The nanobody in this design run covers a surface made of short strands, the loops beside them and a neighboring helix. That surface mixes exposed aromatic rings with basic side chains and belongs to NADH dehydrogenase [ubiquinone] 1 alpha subcomplex subunit 2 from Trichogramma. None of these binders has been made or assayed, so every structure and binding effect is a prediction.

Target sequence: MAAIRLGSKIKELRILLCSQSKSSEGARNFIEENYVNLKQAHPNVPILVRECLKIEPRIYVRAEQGKESWLSIGSMSSTDIAQKLQKAASEE

Starting nanobody: QVQLQESGGGLVQAGGSLRLSCAASGSISDDDEMTWYRQAPGKQREWVATMELGIDIDYASSVEGRFTLSRDNAKNTVYLQMNSLKPEDTAVYYCNLGGEFSDYWGQGTQVTVSS

Structure prediction before any mutation:
Amino acid sequence: MAAIRLGSKIKELRILLCSQSKSSEGARNFIEENYVNLKQAHPNVPILVRECLKIEPRIYVRAEQGKESWLSIGSMSSTDIAQKLQKAASEE
Amino acid sequence: QVQLQESGGGLVQAGGSLRLSCAASGSISDDDEMTWYRQAPGKQREWVATMELGIDIDYASSVEGRFTLSRDNAKNTVYLQMNSLKPEDTAVYYCNLGGEFSDYWGQGTQVTVSS
Repeated sequence: MAAIRLGSKIKELRILLCSQSKSSEGARNFIEENYVNLKQAHPNVPILVRECLKIEPRIYVRAEQGKESWLSIGSMSSTDIAQKLQKAASEE
Repeated sequence: QVQLQESGGGLVQAGGSLRLSCAASGSISDDDEMTWYRQAPGKQREWVATMELGIDIDYASSVEGRFTLSRDNAKNTVYLQMNSLKPEDTAVYYCNLGGEFSDYWGQGTQVTVSS
């Protein structure tokens, strides 16, 4: 997978997941595989990771003008999560 | 309250096609997502495809190019067209309607792909 590139209007990512559940396994792998590259490519975009027991994983994407959306990422592979985030966050 | 009913599952030979339906009863929001998941015996549940009500459709990489999601708003129904089926697509397929504060599931429909 090519490195994920966030659009210039993206201001913050919040990633919620469970440290133990099977449904968050892809999300844990996604963070392990992509967090450093994302921070290196976008040093001014906060990427906040929050672990909660028994939570279905989500990515909240905050854009300009206070716009916020969320992505369901449960039971998805790391690769599929990356593709979903790239699609949702790649616009200007 | 929303109830979801899946249908269209069955037995098919490898290379064949099936079309699954997920019919919703009750009101659904244009902001909700319709998602198909599947679960084979002894395996964890796997995401297959999501339609954000509107226009955005996403597929798992394992099915992209073979499966197509579509919607008939007049019938309040989402369809999953499954082509070029493989034995590894064998699973119970579940329909989910979800928003930030809502989560509705159907009972599942069995798809069996024989070699």

Numbering runs sequentially along each chain and follows no antibody scheme. At the start, framework residues Tyr37, Arg45 and Trp47 meet the target around Ser75, while Gln44 reaches target Lys22 and Glu25, and Ser61 bonds to target Asp80. In CDR2, Ile57 makes a backbone hydrogen bond to the target's helical Lys87, and Asp58 forms a salt bridge with it. In CDR3, Glu100 makes a backbone hydrogen bond to target Arg58 and packs on target Trp70. Each trial makes substitutions in the incumbent, the best binder so far, and is compared with it.

Trial 1 changes Tyr59 to Arg in CDR2 and Glu100 to Arg in CDR3, and predicted binding is weaker. Tyr59 has no steady contact to lose, but Glu100 lies by target Arg58, which may repel an incoming arginine. The variant has no reliable pose, so this remains an inference.

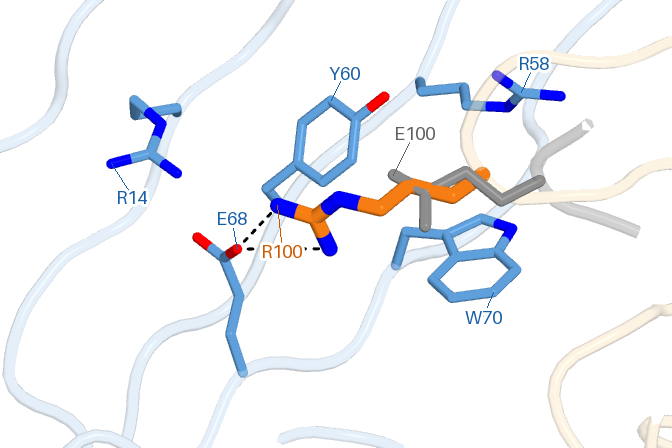
Glu100 to Arg near target Arg58, Tyr60 and Trp70, with the old side chain gray, the new one orange and target residues blue. Throughout, dashed lines are the polar contacts of just the one model drawn; the text follows the consensus of the predictions, so the two can differ.

Trial 2 pairs Asp58 to Trp with Glu100 to Leu, and computed binding goes down. The salt bridge to target Lys87 is given up just as the residue on target Trp70 is replaced. With no dependable model of the complex, the two effects cannot be separated.

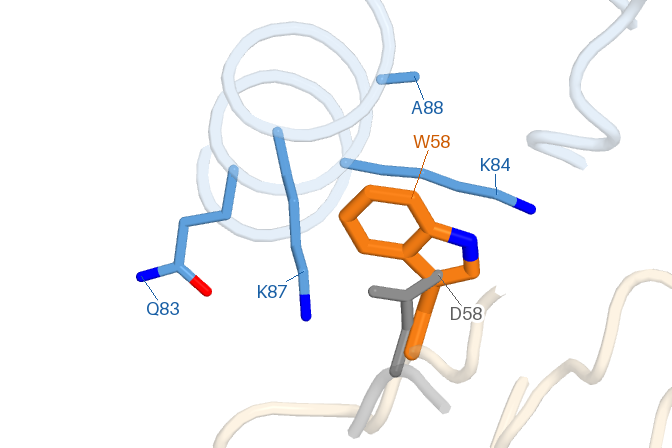
Asp58 to Trp beside target Gln83, Lys84, Lys87 and Ala88.

In trial 3, Ile57 to Leu and Glu100 to Pro are predicted to impair binding. Both original residues hydrogen bond through their backbones, to target Lys87 and Arg58 respectively. Side chains can influence such bonds by changing local conformation, but the variant's placement is too uncertain to show whether that happens.

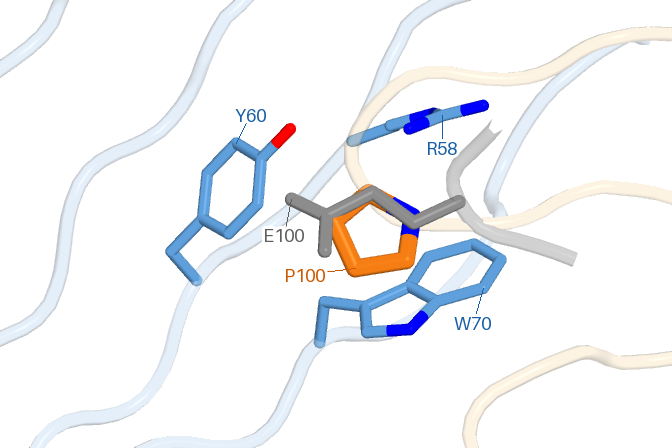
Glu100 to Pro beside target Arg58, Tyr60 and Trp70.

Trial 4 combines Ile57 to Val, Tyr59 to Arg and Glu100 to Ala, and is predicted to bind more weakly. Valine and alanine both shorten interface residues, and alanine offers target Trp70 little to pack against. No convincing pose emerges to single out a cause.

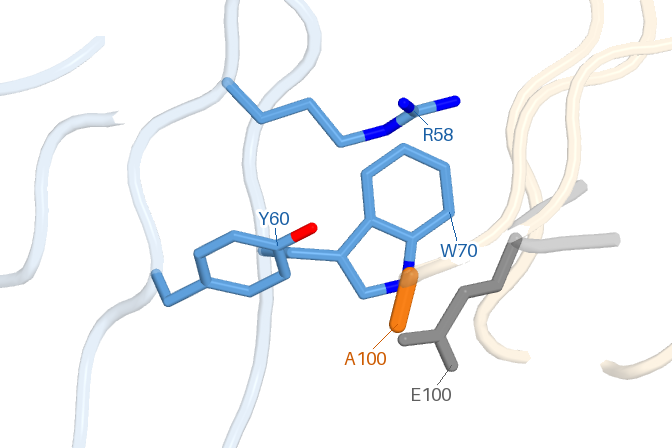
Glu100 to Ala with target Arg58, Tyr60 and Trp70.

With Asp58 to Asn, Gly99 to Glu and Glu100 to Asp in trial 5, predicted binding is weaker. Asparagine cannot keep the salt bridge to target Lys87, and Gly99, which only grazes target Arg58 and Trp70, acquires bulk and charge. The new contacts cannot be read with confidence.

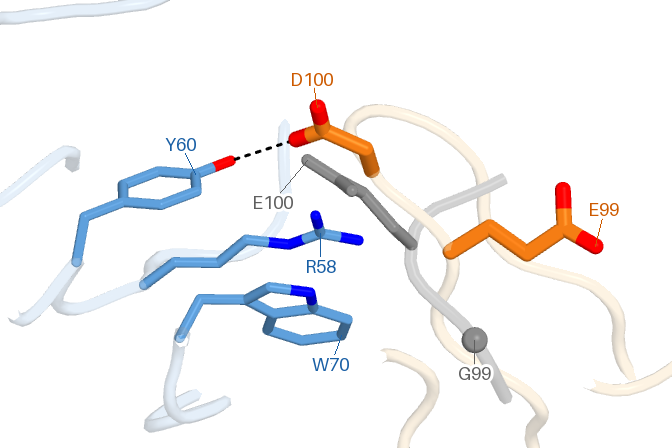
Glu100 to Asp and Gly99 to Glu near target Arg58, Tyr60 and Trp70.

Trial 6 makes Gly99 to Ser and Glu100 to Asp, and computed binding falls. Asp58 and the negative charge at position 100 are both preserved, yet the pose is uncertain. Retaining those charges is evidently not enough in the model.

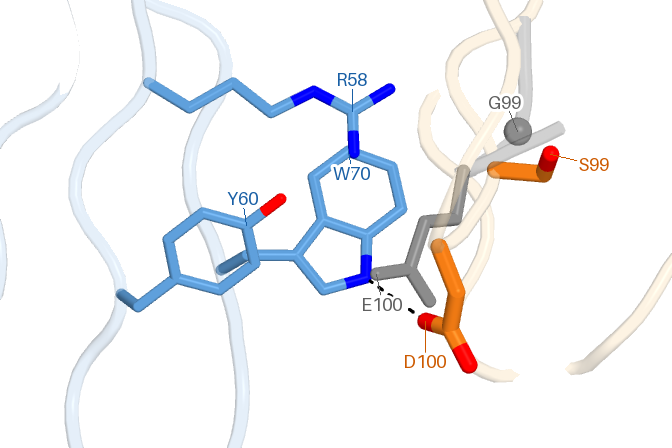
Glu100 to Asp and Gly99 to Ser near target Arg58, Tyr60 and Trp70.

Leu53 to Phe, Gly98 to Glu and Glu100 to Pro make up trial 7, which is predicted to impair binding. Neither Leu53 in CDR2 nor Gly98 in CDR3 steadily touches the target, and the variant finds no settled position. Replacing a glycine and adding a proline could reshape CDR3. The starting design remains the incumbent.

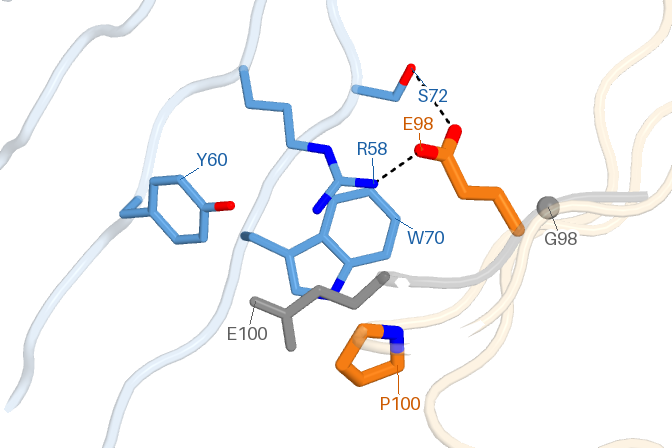
Glu100 to Pro and Gly98 to Glu by target Arg58, Tyr60, Trp70 and Ser72.

Trial 8 changes Asp56 to Leu and Asp58 to Trp, both in CDR2, and the variant is predicted to bind more tightly. Position 56, previously without a steady contact, now packs on target Lys87. Trp58 trades the salt bridge for packing on target Lys84, Lys87 and Ala88, plus a hydrogen bond to the Lys84 backbone. Lysine's long hydrocarbon stem plausibly makes a good bed for a ring.

Elsewhere, Glu33 in CDR1 gains hydrogen bonds to target Ser72 and a salt bridge to target Lys84, while Gln44 and Ser61 lose their bonds to target Glu25 and Asp80. Trp58 also appears in trial 2, so its companions seem to matter. Both substitutions enter the incumbent.

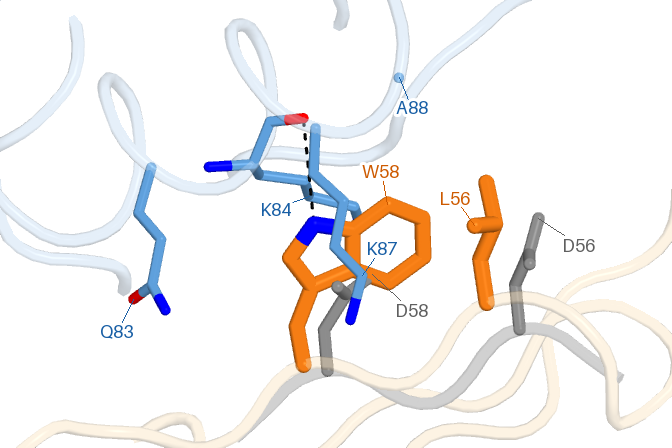
Asp58 to Trp and Asp56 to Leu beside target Gln83, Lys84, Lys87 and Ala88.

In trial 9, Leu56 to Gln and Trp58 to Asp send computed binding down. Polar side chains replace the residues packed on the target helix, and no reliable pose remains. The chance to restore the old salt bridge apparently does not compensate.

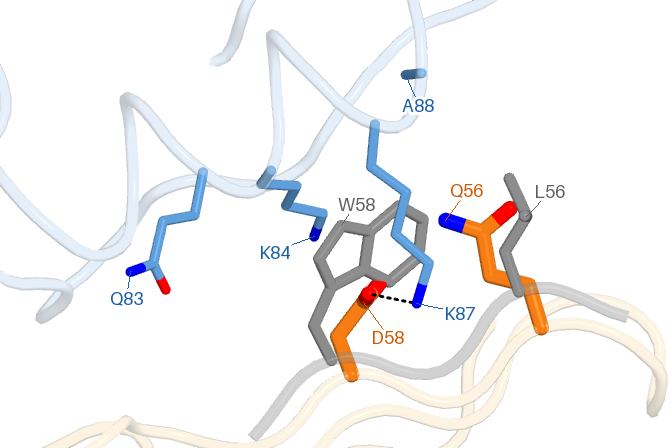
Trp58 to Asp and Leu56 to Gln by target Gln83, Lys84, Lys87 and Ala88.

Trial 10 introduces Trp58 to Arg and Gly99 to Lys, and predicted binding is much weaker. In the incumbent, Gly99 makes a backbone hydrogen bond to target Arg58, and Trp58 lies on target Lys84 and Lys87. An arginine facing those lysines may be repelled, though the variant cannot be placed with confidence.

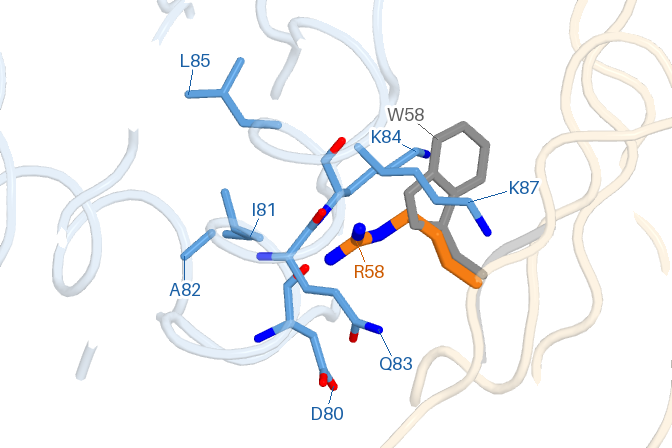
Trp58 to Arg, laid onto the earlier design's pose, near target Asp80, Gln83, Lys84 and Lys87.

Trial 11 introduces Trp58 to Tyr and Gly99 to Lys, and predicted binding is stronger. Tyrosine still packs on target Lys84 and Lys87, although the Ala88 contact and the bond to the Lys84 backbone go. Lys99 keeps the backbone bond to target Arg58, and new backbone bonds join Glu100 to target Tyr60 and Ser102 to target Arg58.

This variant differs from that of trial 10 only at position 58, so the model clearly prefers tyrosine to arginine there. The gain over the incumbent belongs to the pair, and both substitutions are carried forward.

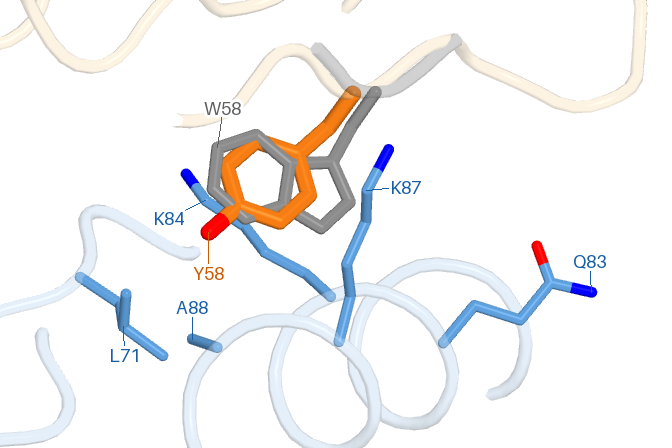
Trp58 to Tyr with target Leu71, Gln83, Lys84, Lys87 and Ala88.

Asp31 to Arg in CDR1 and Gly98 to Val, in trial 12, are predicted to impair binding. Both positions previously only brush the target. Arg31 now packs on target Trp70, while Val98 makes a backbone bond to that residue and packs on target Ser72. These added contacts do not explain the decline.

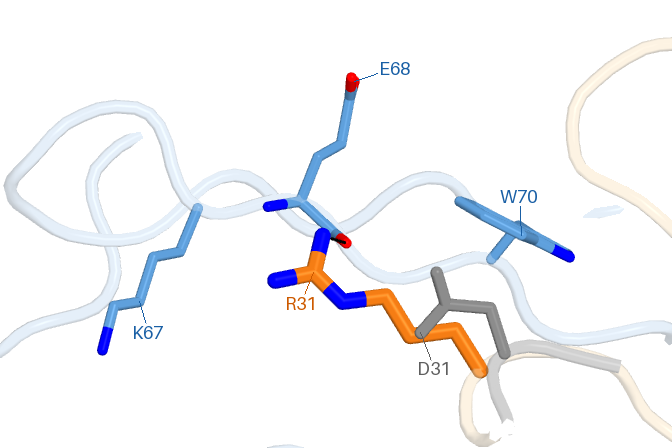
Asp31 to Arg near target Lys67, Glu68 and Trp70.

Trial 13 changes Asp31 to Tyr and Tyr58 to Lys, and computed binding drops sharply. A large ring replaces a residue at the edge of target Trp70, and a positive charge replaces the ring on target Lys84 and Lys87. The pose is unreliable, but repulsion at position 58 would agree with trial 10.

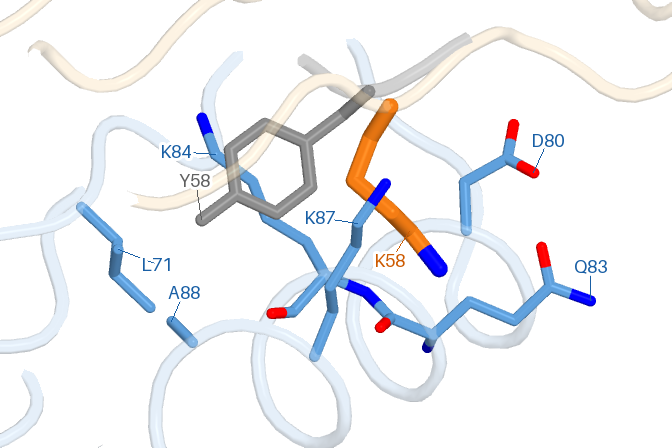
Tyr58 to Lys, laid onto the earlier design's pose, near target Gln83, Lys84, Lys87 and Ala88.

With Tyr58 to Leu and Lys99 to Ile, trial 14 is predicted to bind more weakly. Leu58 packs on target Gln83, Lys84 and Lys87, and Ile99 retains the backbone bond to target Arg58. However, Ile57 loses its backbone bond to target Lys87. Leucine may seat CDR2 less well than a flat ring, although Ile99 could also contribute.

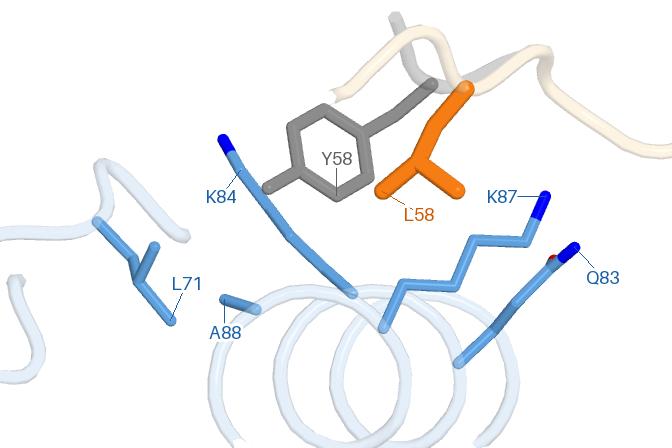
Tyr58 to Leu with target Leu71, Gln83, Lys84, Lys87 and Ala88.

In trial 15, Lys99 to Leu and Phe101 to Ile, both in CDR3, leave predicted binding far weaker. Leu99 keeps the backbone bond to target Arg58 and adds another to target Trp70. Ile101, like the phenylalanine, makes only glancing contact with target Arg58 and Tyr60. Nothing in these contacts accounts for so large a loss.

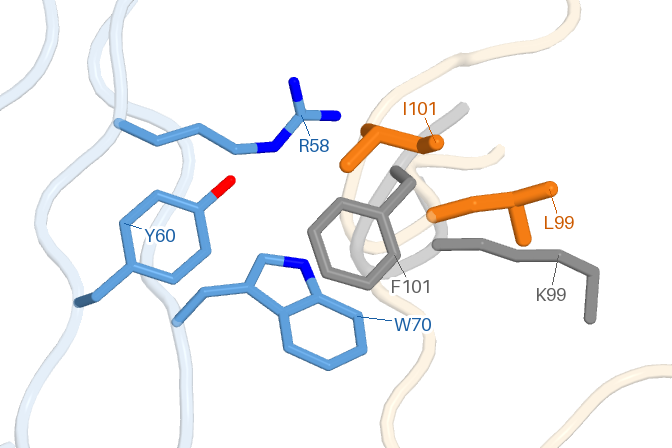
Lys99 to Leu and Phe101 to Ile by target Arg58, Tyr60 and Trp70.

Trial 16 combines Tyr58 to Trp, Glu100 to Pro and Ser102 to Asp, and computed binding goes up. Trp58 extends the helix packing to target Ala88. Pro100 keeps the backbone bonds to target Arg58 and Tyr60 and the packing on target Trp70, while removing a negative charge close to target Glu68. Asp102 retains the backbone bond to target Arg58, whose charge it may complement.

Asp31 also gains a backbone bond to target Trp70 and Phe101 packs on target Tyr60, though Leu56 stops packing on target Lys87. Proline at 100 appears in trials 3 and 7 as well, so its effect probably depends on the surrounding sequence. All three substitutions join the incumbent, with none individually credited.

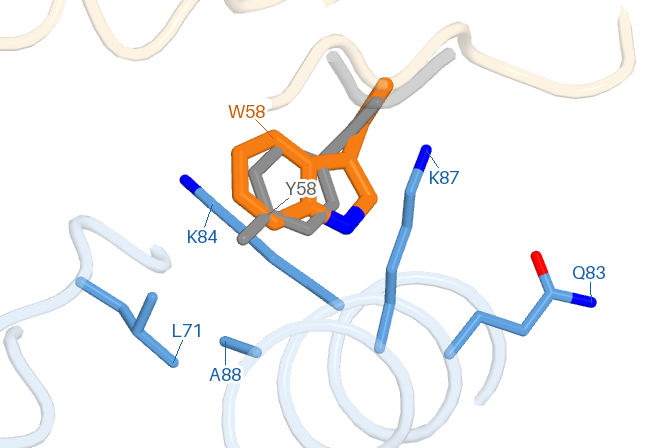
Tyr58 to Trp with target Leu71, Gln83, Lys84, Lys87 and Ala88.

Trial 17 makes Glu33 to Phe, Trp58 to Val and Asp102 to Asn, and is predicted to bind much more weakly. Phenylalanine cannot reproduce the side-chain bonding of Glu33 to target Ser72 or its salt bridge to target Lys84. Valine offers the helix far less surface, and asparagine removes a charge near target Arg58. No trustworthy pose is available to rank these possible costs.

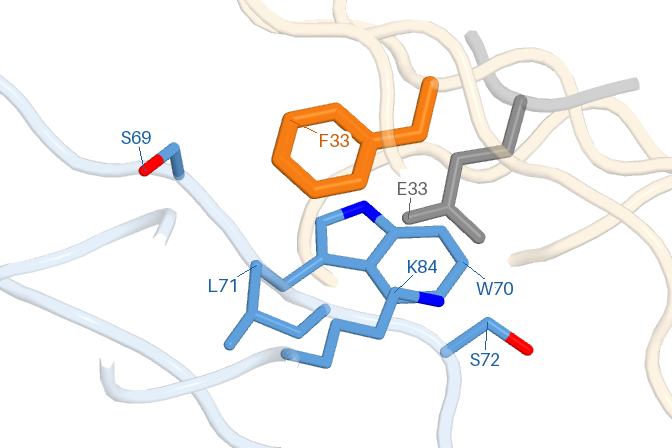
Glu33 to Phe among target Ser69, Trp70, Leu71, Ser72 and Lys84.

Ile28 to Leu in CDR1 and Asp103 to Ile in CDR3, in trial 18, are predicted to impair binding severely. Position 28 has no steady contact either way. Asp103 lies at the fringe of target Glu56 and Arg58, whereas Ile103 packs on that glutamate, and Phe101 loses its packing on target Tyr60. A nonpolar group may suit this charged patch poorly or displace the loop.

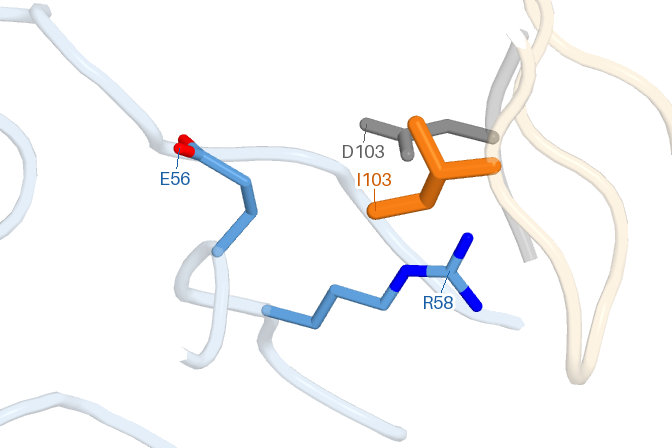
Asp103 to Ile beside target Glu56 and Arg58.

Trial 19 changes Ile57 to Phe and Gly98 to Gln, and predicted binding is far weaker. Ile57 provides a backbone bond to target Lys87, and Gly98 lies lightly against target Arg58 and Trp70. Larger side chains might disturb either loop, but the model gives no secure pose to confirm it.

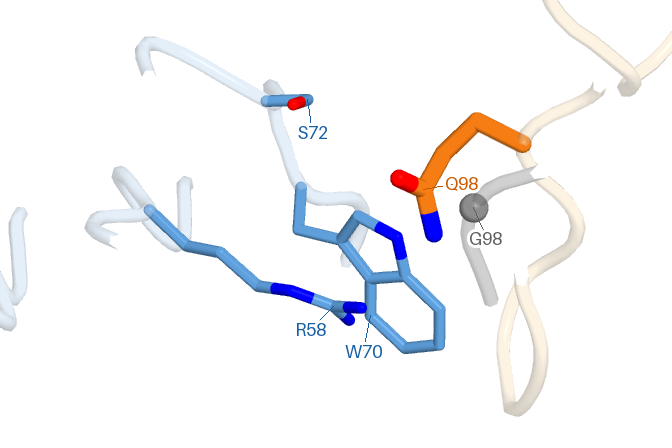
Gly98 to Gln near target Arg58, Trp70 and Ser72.

The best design overall is that of trial 16, which carries Asp56 to Leu, Asp58 to Trp, Gly99 to Lys, Glu100 to Pro and Ser102 to Asp. It is predicted to bind far more tightly than the starting nanobody, with moderate confidence in the modelled interface.

Final nanobody: QVQLQESGGGLVQAGGSLRLSCAASGSISDDDEMTWYRQAPGKQREWVATMELGILIWYASSVEGRFTLSRDNAKNTVYLQMNSLKPEDTAVYYCNLGKPFDDYWGQGTQVTVSS

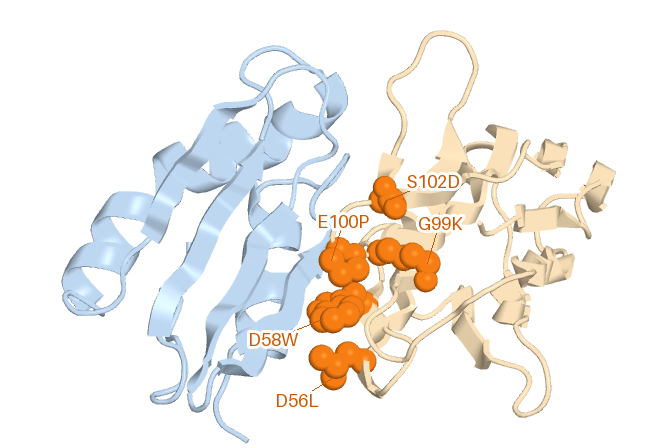
The whole final complex, with the target pale blue, the binder pale orange and side chains that differ from the start as orange spheres.

On the target helix, the predictions favor an aromatic residue, tryptophan or tyrosine, at binder position 58, lying on target Lys84 and Lys87. Variants with a positive charge there fare especially badly. Leu56 accompanies every predicted gain, although its own packing does not persist. Glu33 supplies the acidic partner for target Lys84 and bonds to target Ser72, while framework residues Tyr37, Arg45 and Trp47 hold the region around target Ser75.

Along the target strands, the predictions favor a CDR3 whose backbone at positions 99, 100 and 102 can hydrogen bond to target Arg58, with Pro100 also bonding to target Tyr60 and packing on target Trp70, and Phe101 resting on that tyrosine. They favor keeping Ile57, Gly98 and Asp103, and avoiding leucine or isoleucine in place of Lys99. Because every trial changes several residues, these preferences are best supported as combinations.